Reviewing a minibinder against a bacterial YdhG-like domain-containing protein

The target, a bacterial YdhG-like domain-containing protein: MTASRIQAFLDDLRDRHADHFAIVSRLREIVLQSGPEVSEEIKYGGILFSSRAAFCGVFSYAGHVTLELSGGASLPDRHGVLQGQGTLRRHIKLFAVTDIEDRHVAEYVGLARQSADA

The starting design, a minibinder of 68 residues: DVFDKTPLEYVDEFYEAMKAGDPEGALRALINFAKIKAYAAGAGNRIIIDDDLLEPLAAYREFLRRRQ

A model of the two together, with the target as the first chain:
């Protein structure tokens, strides 16, 4: 494939919102490095990531980027950063690249991936 | 604020409302899903008719048909 839907989405985001492109790109790196055989697809206007099952998604809005954790309700929230009220999903809002470290995103992505593979 | 949830959370609300027999709640969730999906895709206020929207639309149409 000469171009992917993911790359086309990222190229368009870079043109529309360079700050969010930086956040989304860093999140994508973290998720793809969370373990072997992570797949990605464009769905619902963002990037949805799967291993044995879909476990997280990344969505860019006008004011922030949101990382969705599909099994987030079952994860330990050691840092108090998980938002949402449903029985299954949680999310983390990100306003700058520095929020990724400040809100411990890599830890929660790893937990969500392990939960999806269990 | 519509951006306090993800598209997946709105889809969950949509199906839960249909299970609860709540067509007005399901429609609200579906409208919010369509709006937030469009913003995430970079279309602003322009609703995108694609498979991601057509699937829940078909489910809603069948839900309404069964209630007649």
């Amino acid at each position: 494939m000469t171009a992917s839907r993911i790359q086309a989405f990222l190229d368009d985001l870079r043109d529309r919102h360079a700050d969010h492109f930086a956040i989304v790109s860093r999140l994508r790196e973290i998720v793809l490095q969370s373990g072997p055989e992570v797949s990605e697809e464009i769905k619902y206007g963002g990037i949805l990531f799967s291993s044995r099952a879909a476990f997280c998604g990344v969505f860019s809005y006008a004011g922030h980027v949101t990382l969705e954790l599909s099994g987030g309700a079952s994860l330990p929230d050691r840092h108090g950063v998980l938002q949402g009220q449903g029985t299954l999903r949680r999310h983390i809002k990100l306003f700058a690249v520095t929020d990724i470290e400040d809100r411990h995103v890599a830890e929660y992505v790893g937990l969500a991936r392990q939960s999806a593979d269990a | 604020d519509v951006f306090d949830k993800t598209p997946l959370e709105y889809v969950d609300e949509f199906y839960e409302a249909m299970k609860a027999g709540d067509p007005e709640g399901a429609l609200r969730a579906l409208i919010n899903f369509a709006k937030i999906k469009a913003y995430a895709a970079g279309a602003g206020n322009r609703i995108i008719i694609d498979d991601d929207l057509l699937e829940p639309l078909a489910a809603y149409r069948e839900f309404l048909r069964r209630r007649q």

The site lay across several strands of the target and their adjoining loops. Target Tyr44, in a loop, was surrounded by Pro7 and Leu8 from the binder's first helix, Phe33 and Lys37 from its second, and Asp52 from its third. Another loop presented target Tyr61 to binder Phe3, Ile36 and Ala40, while target Phe59 lay against Pro7 and Leu8. Around this aromatic patch, binder Asp4, Asp12 and Asp52 formed salt bridges with target Lys93, Arg89 and Lys43, respectively. All structures and binding outcomes described here were computed, not measured.

The first trial changed binder Gly42 to Glu and was predicted to weaken binding. The loop glycine had only brushed target Arg16. Glutamate formed a salt bridge with that arginine, but also came near the negative charge of the target's own Asp12. The binder shifted, and its Phe3 and Asp4 lost their contacts. Charge repulsion or the loss of glycine's flexibility may have outweighed the new pairing.

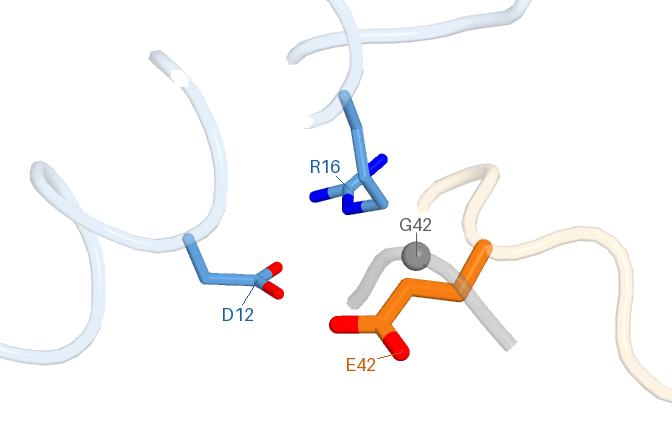
Gly42 to Glu, with the old side chain in gray, the new one in orange, and target Asp12 and Arg16 in blue. Dashes in these pictures mark polar contacts in a single prediction; some don't hold up in repeat predictions, and the text doesn't count them.

Changing binder Leu8 to Tyr left predicted binding about the same. From the first helix, the ring met the same target residues as leucine had, namely Tyr44, Phe59, Glu68 and Arg89, and binder Val11 came against Tyr44. There seemed to be room for a larger side chain but no reward for it, so leucine stayed.

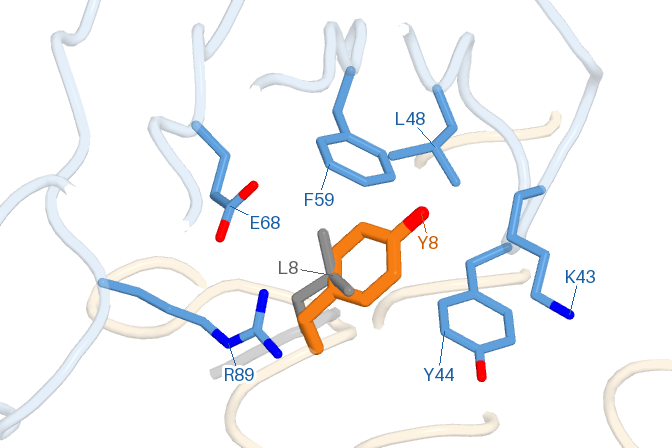
Leu8 to Tyr, with target Tyr44, Phe59, Glu68 and Arg89.

Binder Asp4 to Met was predicted to weaken binding greatly. In the loop before the first helix, aspartate had made a salt bridge to target Lys93 and a backbone hydrogen bond to target His91. Methionine found no lasting partner, while binder Phe3 left target Tyr61 and binder Glu9 lost its hydrogen bond to His91. In this design, the charge probably helped tether the loop.

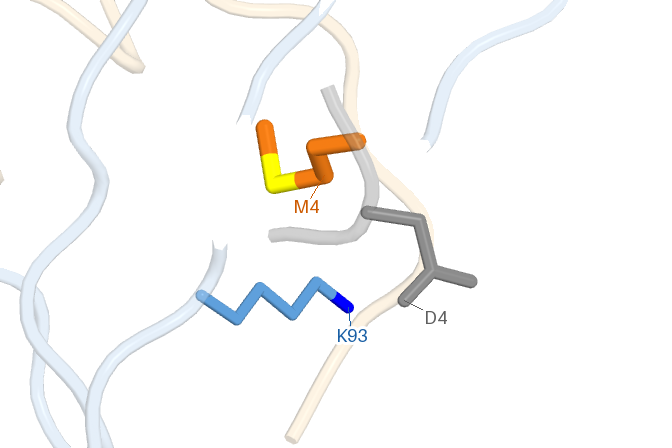
Asp4 to Met, shown with target Lys93.

Predicted binding hardly moved when binder Phe3 was changed to Gln. Like the phenyl ring, glutamine rested against target Tyr61. It also formed a hydrogen bond to the backbone of target Ala62 and, through its own backbone, another to target His64. These polar contacts may have offset the lost aromatic surface. The edit was not kept.

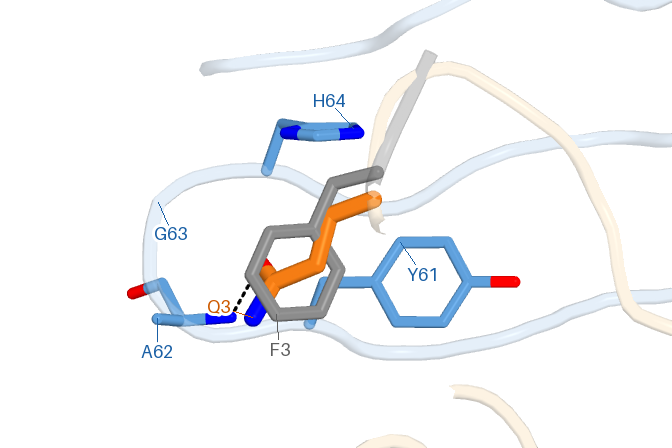
Phe3 to Gln, beside target Tyr61, Ala62 and His64.

The edit of binder Pro7 to Leu sharply weakened predicted binding. Proline, early in the first helix, had touched both target Tyr44 and Phe59, whereas leucine held only Tyr44. Binder Asp4 and Glu9 lost their polar bonds, and new contacts from binder Val11 to Tyr44 and binder Glu55 to target Lys43 did not compensate. Leucine was perhaps too long to settle against both rings.

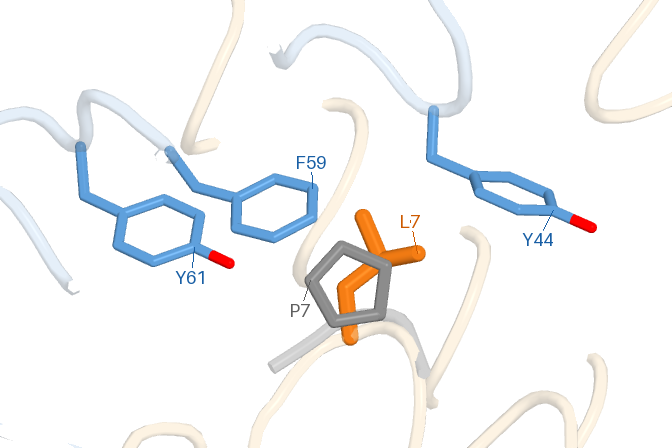
Pro7 to Leu, with target Tyr44, Phe59 and Tyr61.

Binder Pro7 to Trp was also predicted to weaken binding by a large margin. The indole reached target Tyr44, Gly45 and Tyr61 but missed Phe59, and the binder moved on the site. Binder Val11 and Glu55 gained the same contacts as in the leucine trial, while Phe3, Asp4 and Glu9 each gave up an interaction. Bulk at position 7 appeared to displace the neighboring parts of the interface.

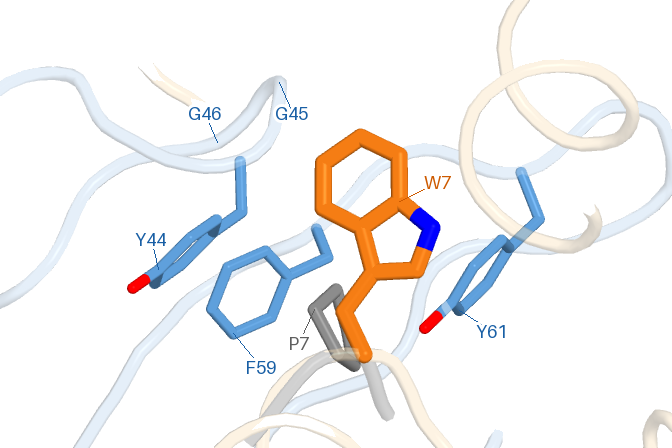
Pro7 to Trp, among target Tyr44, Gly45, Phe59 and Tyr61.

With binder Glu9 changed to Tyr, predicted binding weakened. This first-helix residue kept its contact with target Arg89 and its hydrogen bond to target His91, and even added a hydrogen bond to the Arg89 backbone. Binder Thr6, however, parted from His91. Removing a negative charge beside an arginine may have cost more than the added bond returned.

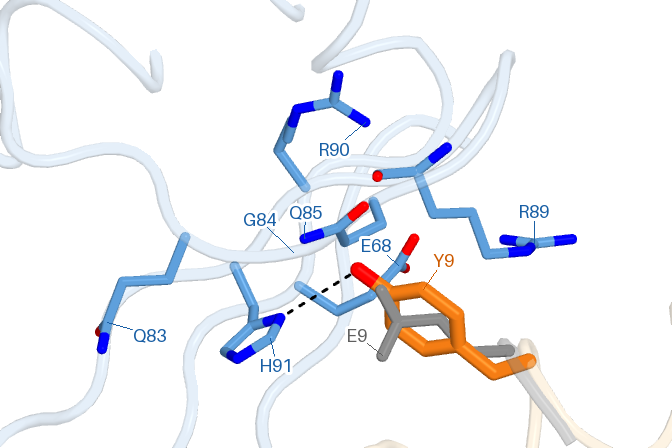
Glu9 to Tyr, near target Glu68, Arg89 and His91.

In the binder's second helix, Tyr39 to Ile was predicted to weaken binding. Tyrosine had only grazed target Ser60 and Tyr61, and isoleucine made fuller contact with Tyr61. Elsewhere, binder Phe3 lost Tyr61 and binder Pro7 lost target Tyr44, suggesting that the local gain came at the expense of the overall fit.

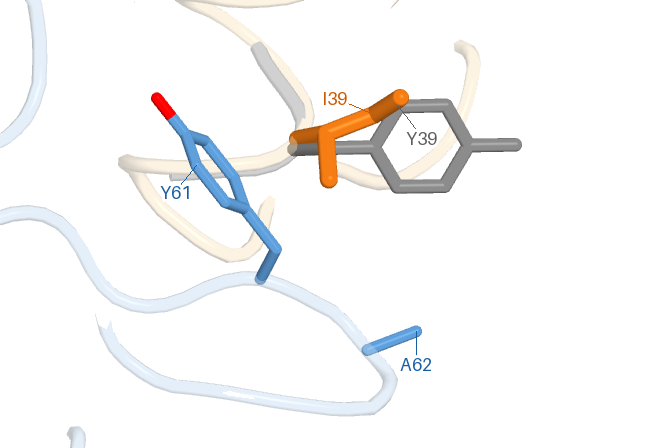
Tyr39 to Ile, alongside target Tyr61 and Ala62.

Changing binder Pro7 to Val was predicted to strengthen binding, and this became the best design so far. Valine kept both target Tyr44 and Phe59. Binder Val11 joined in at Tyr44, and binder Phe3 gained contact with target His64 and a backbone hydrogen bond to target Lys93. The polar bonds of binder Asp4 and Glu9 disappeared, just as with leucine, so their loss alone could not explain that earlier result. The likelier distinction was size, since compact proline and valine both met Phe59 and the larger residues did not.

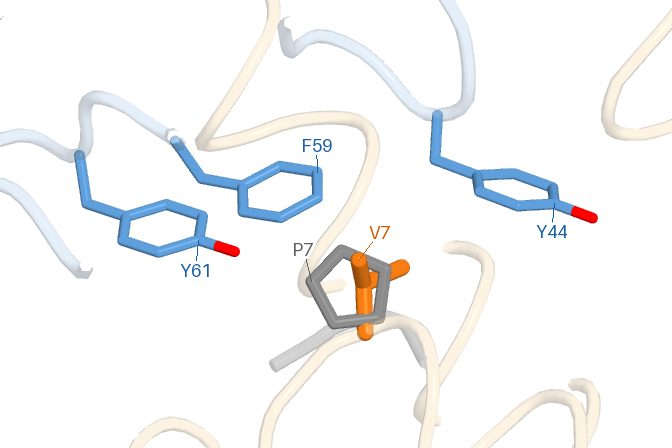
Pro7 to Val, with target Tyr44, Phe59 and Tyr61.

Binder Leu8 to Tyr, tried again with Val7 in place, now weakened predicted binding. Leucine in this design touched target Tyr44, Glu68 and Arg89. Tyrosine added target Leu48 and Phe59, but binder Asp52 came away from target Lys43. The ring tolerated beside proline may have been harder to accommodate beside valine, a reminder that an edit's effect can depend on its neighbors.

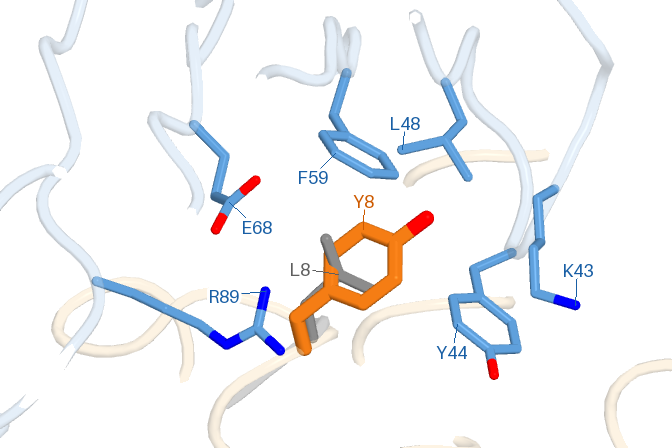
Leu8 to Tyr, with target Lys43, Tyr44, Leu48, Phe59, Glu68 and Arg89.

A large drop in predicted binding followed the edit of binder Lys37 to Pro. Both residues touched target Tyr44, but binder Phe3 lost its whole hold on the target, while binder Thr6 and Ala41 gained hydrogen bonds to target Glu68 and Arg16. Proline lacks the amide hydrogen needed within a helix, so it plausibly distorted the second helix and changed how the binder sat.

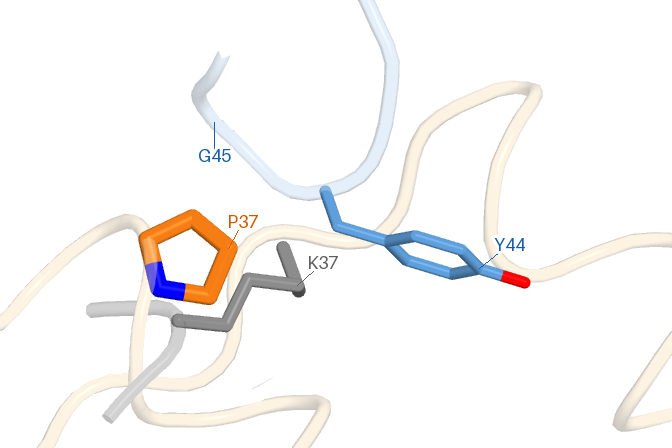
Lys37 to Pro, next to target Tyr44 and Gly45.

Binder Ala40 to Lys was predicted to weaken binding severely. Alanine's methyl group, on the second helix, had nestled against target Gly45 and Tyr61. Lysine kept Tyr61 and hydrogen-bonded to the backbone of target Ser60, but lost Gly45, and binder Phe3 again came free. Such a close approach to a glycine probably left little room for a long, charged side chain.

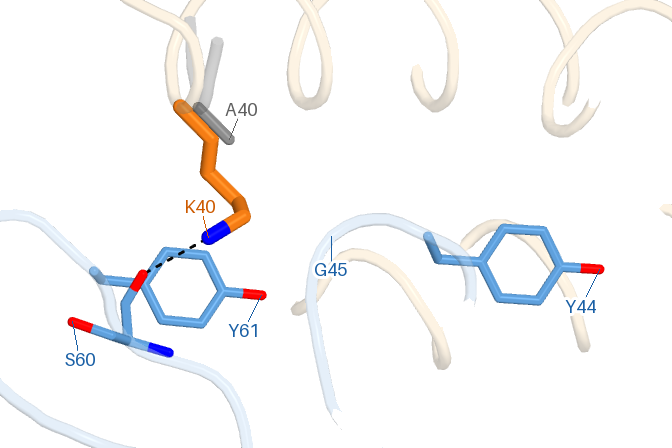
Ala40 to Lys, with the old binder laid onto the new pose and target Tyr44, Gly45, Ser60 and Tyr61 drawn.

Changing binder Asp4 to Asn made little difference to predicted binding and was not carried forward. With Val7 present, either residue only skimmed target His91 and Lys93. Unlike the earlier methionine edit, this one had no salt bridge to break, and it also preserved the side chain's size and polarity. Either fact could explain the milder result.

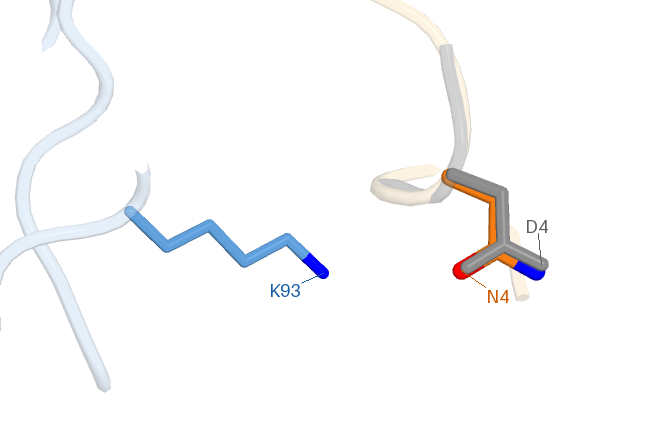
Asp4 to Asn, shown with target Lys93.

The edit of binder Phe3 to Tyr weakened predicted binding. The ring stayed against target Tyr61 and His64 and also reached Ala62, while binder Asp12 gained packing against target Arg89. However, the backbone hydrogen bond from position 3 to target Lys93 was lost. Since glutamine had been tolerated in the starting design, polarity seemed a less likely cause than the loop moving to fit the added hydroxyl.

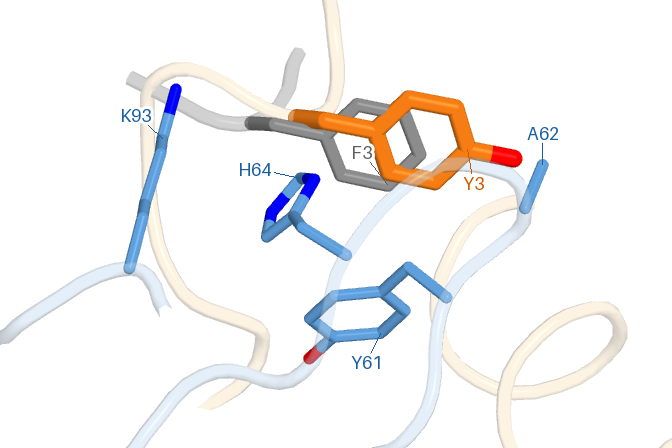
Phe3 to Tyr, beside target Tyr61, Ala62, His64 and Lys93.

In the binder's third helix, Asp52 to Val was predicted to weaken binding. Aspartate had lain against target Lys43 and Tyr44 and hydrogen-bonded to the Tyr44 backbone. Valine, whose side chain cannot form that bond, kept only the packing against Tyr44. The binder slid, drawing its Val7 to target Tyr61 and detaching its Phe3. The carboxylate had apparently helped set the binder's orientation.

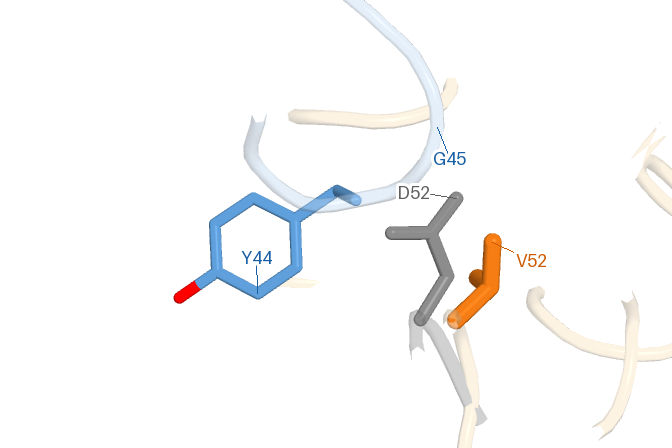
Asp52 to Val, with the old binder laid onto the new pose and target Tyr44 and Gly45 drawn.

Predicted binding was essentially unchanged by binder Val11 to Leu. Either side chain reached from the first helix to target Tyr44. Among several adjustments nearby, target Lys93 traded its hydrogen bond with the binder's Phe3 backbone for a salt bridge with binder Asp4. Both aliphatic residues seemed to cover the tyrosine adequately, and valine was retained.

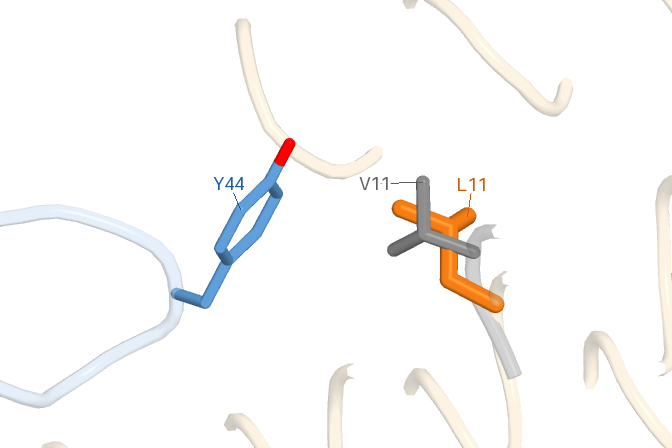
Val11 to Leu, shown with target Tyr44.

Binder Asp52 to Glu was predicted to strengthen binding, and it joined Val7 in the best design so far. Glutamate made the same contacts with target Lys43 and Tyr44, including the hydrogen bond to the Tyr44 backbone, so the contacts did not explain the gain. Its extra methylene may have let the carboxylate reach the target loop with less strain.

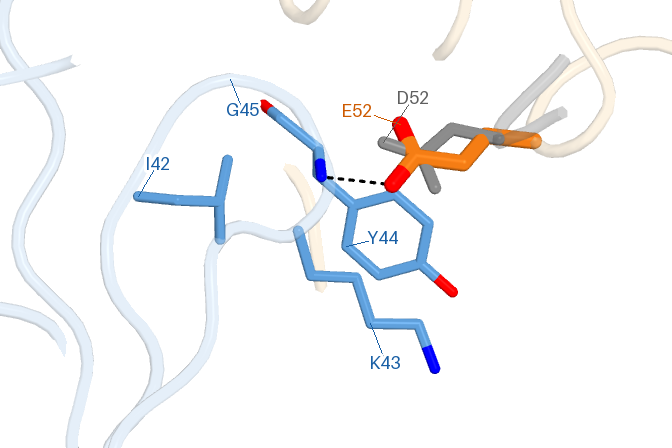
Asp52 to Glu, along target Ile42, Lys43, Tyr44 and Gly45.

Changing binder Glu52 to Gln greatly weakened predicted binding. The amide preserved the contacts with target Lys43 and Tyr44, hydrogen bond included. Farther away, binder Phe3 lost its partners while binder Thr6, Val7 and Leu8 gained interactions. Because the two side chains are nearly the same shape, the result pointed to the negative charge, perhaps attracting Lys43 even without a direct salt bridge.

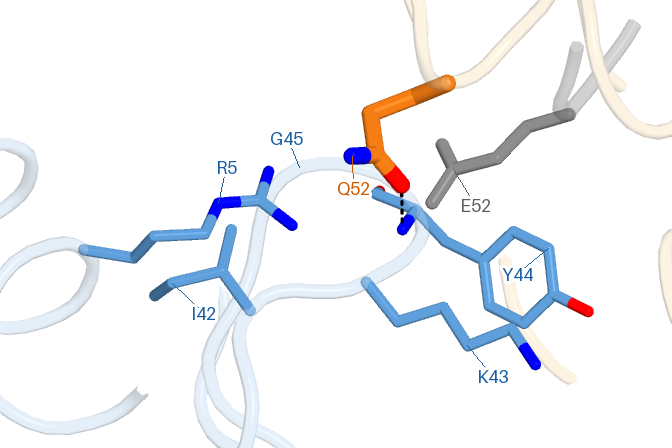
Glu52 to Gln, with target Arg5, Lys43, Tyr44 and Gly45.

The best design overall carried Pro7 to Val and Asp52 to Glu. It was predicted to bind far more strongly than the starting design, and its interface was modelled with confidence.

Its sequence was: DVFDKTVLEYVDEFYEAMKAGDPEGALRALINFAKIKAYAAGAGNRIIIDDELLEPLAAYREFLRRRQ

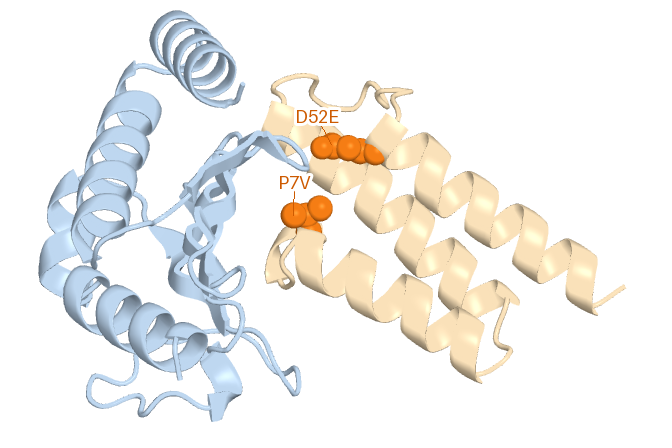
The whole final complex, with the target in pale blue, the binder in pale orange, and the changed side chains, Val7 and Glu52, as orange spheres.

The predictions favored a binder that enclosed target Tyr44 with closely fitted side chains, supplied here by Val7, Leu8, Val11, Phe33 and Lys37. Binder position 7 needed a compact residue that also met target Phe59, and valine did best. Leucine was the safer choice at position 8, and either valine or leucine served at position 11. Target Tyr61 was covered by binder Phe3, Ile36 and Ala40, with phenylalanine preferred over tyrosine at position 3 and the small alanine over lysine at position 40. Many weakening edits dislodged Phe3, even from a distance.

Around this core, the predictions favored acidic residues facing the target's basic ones, above all glutamate at binder position 52, beside target Lys43 and bonded to the Tyr44 backbone. Binder Glu9 and Asp12 faced target Arg89, although Asp12 was never varied. The predictions argued against bulk at position 7, proline at 37, isoleucine at 39, glutamate at 42, an uncharged residue at 52, and methionine at 4 while aspartate there paired with target Lys93. Added contacts alone were a poor guide, as both retained edits were modest changes in shape that kept the residue's existing partners.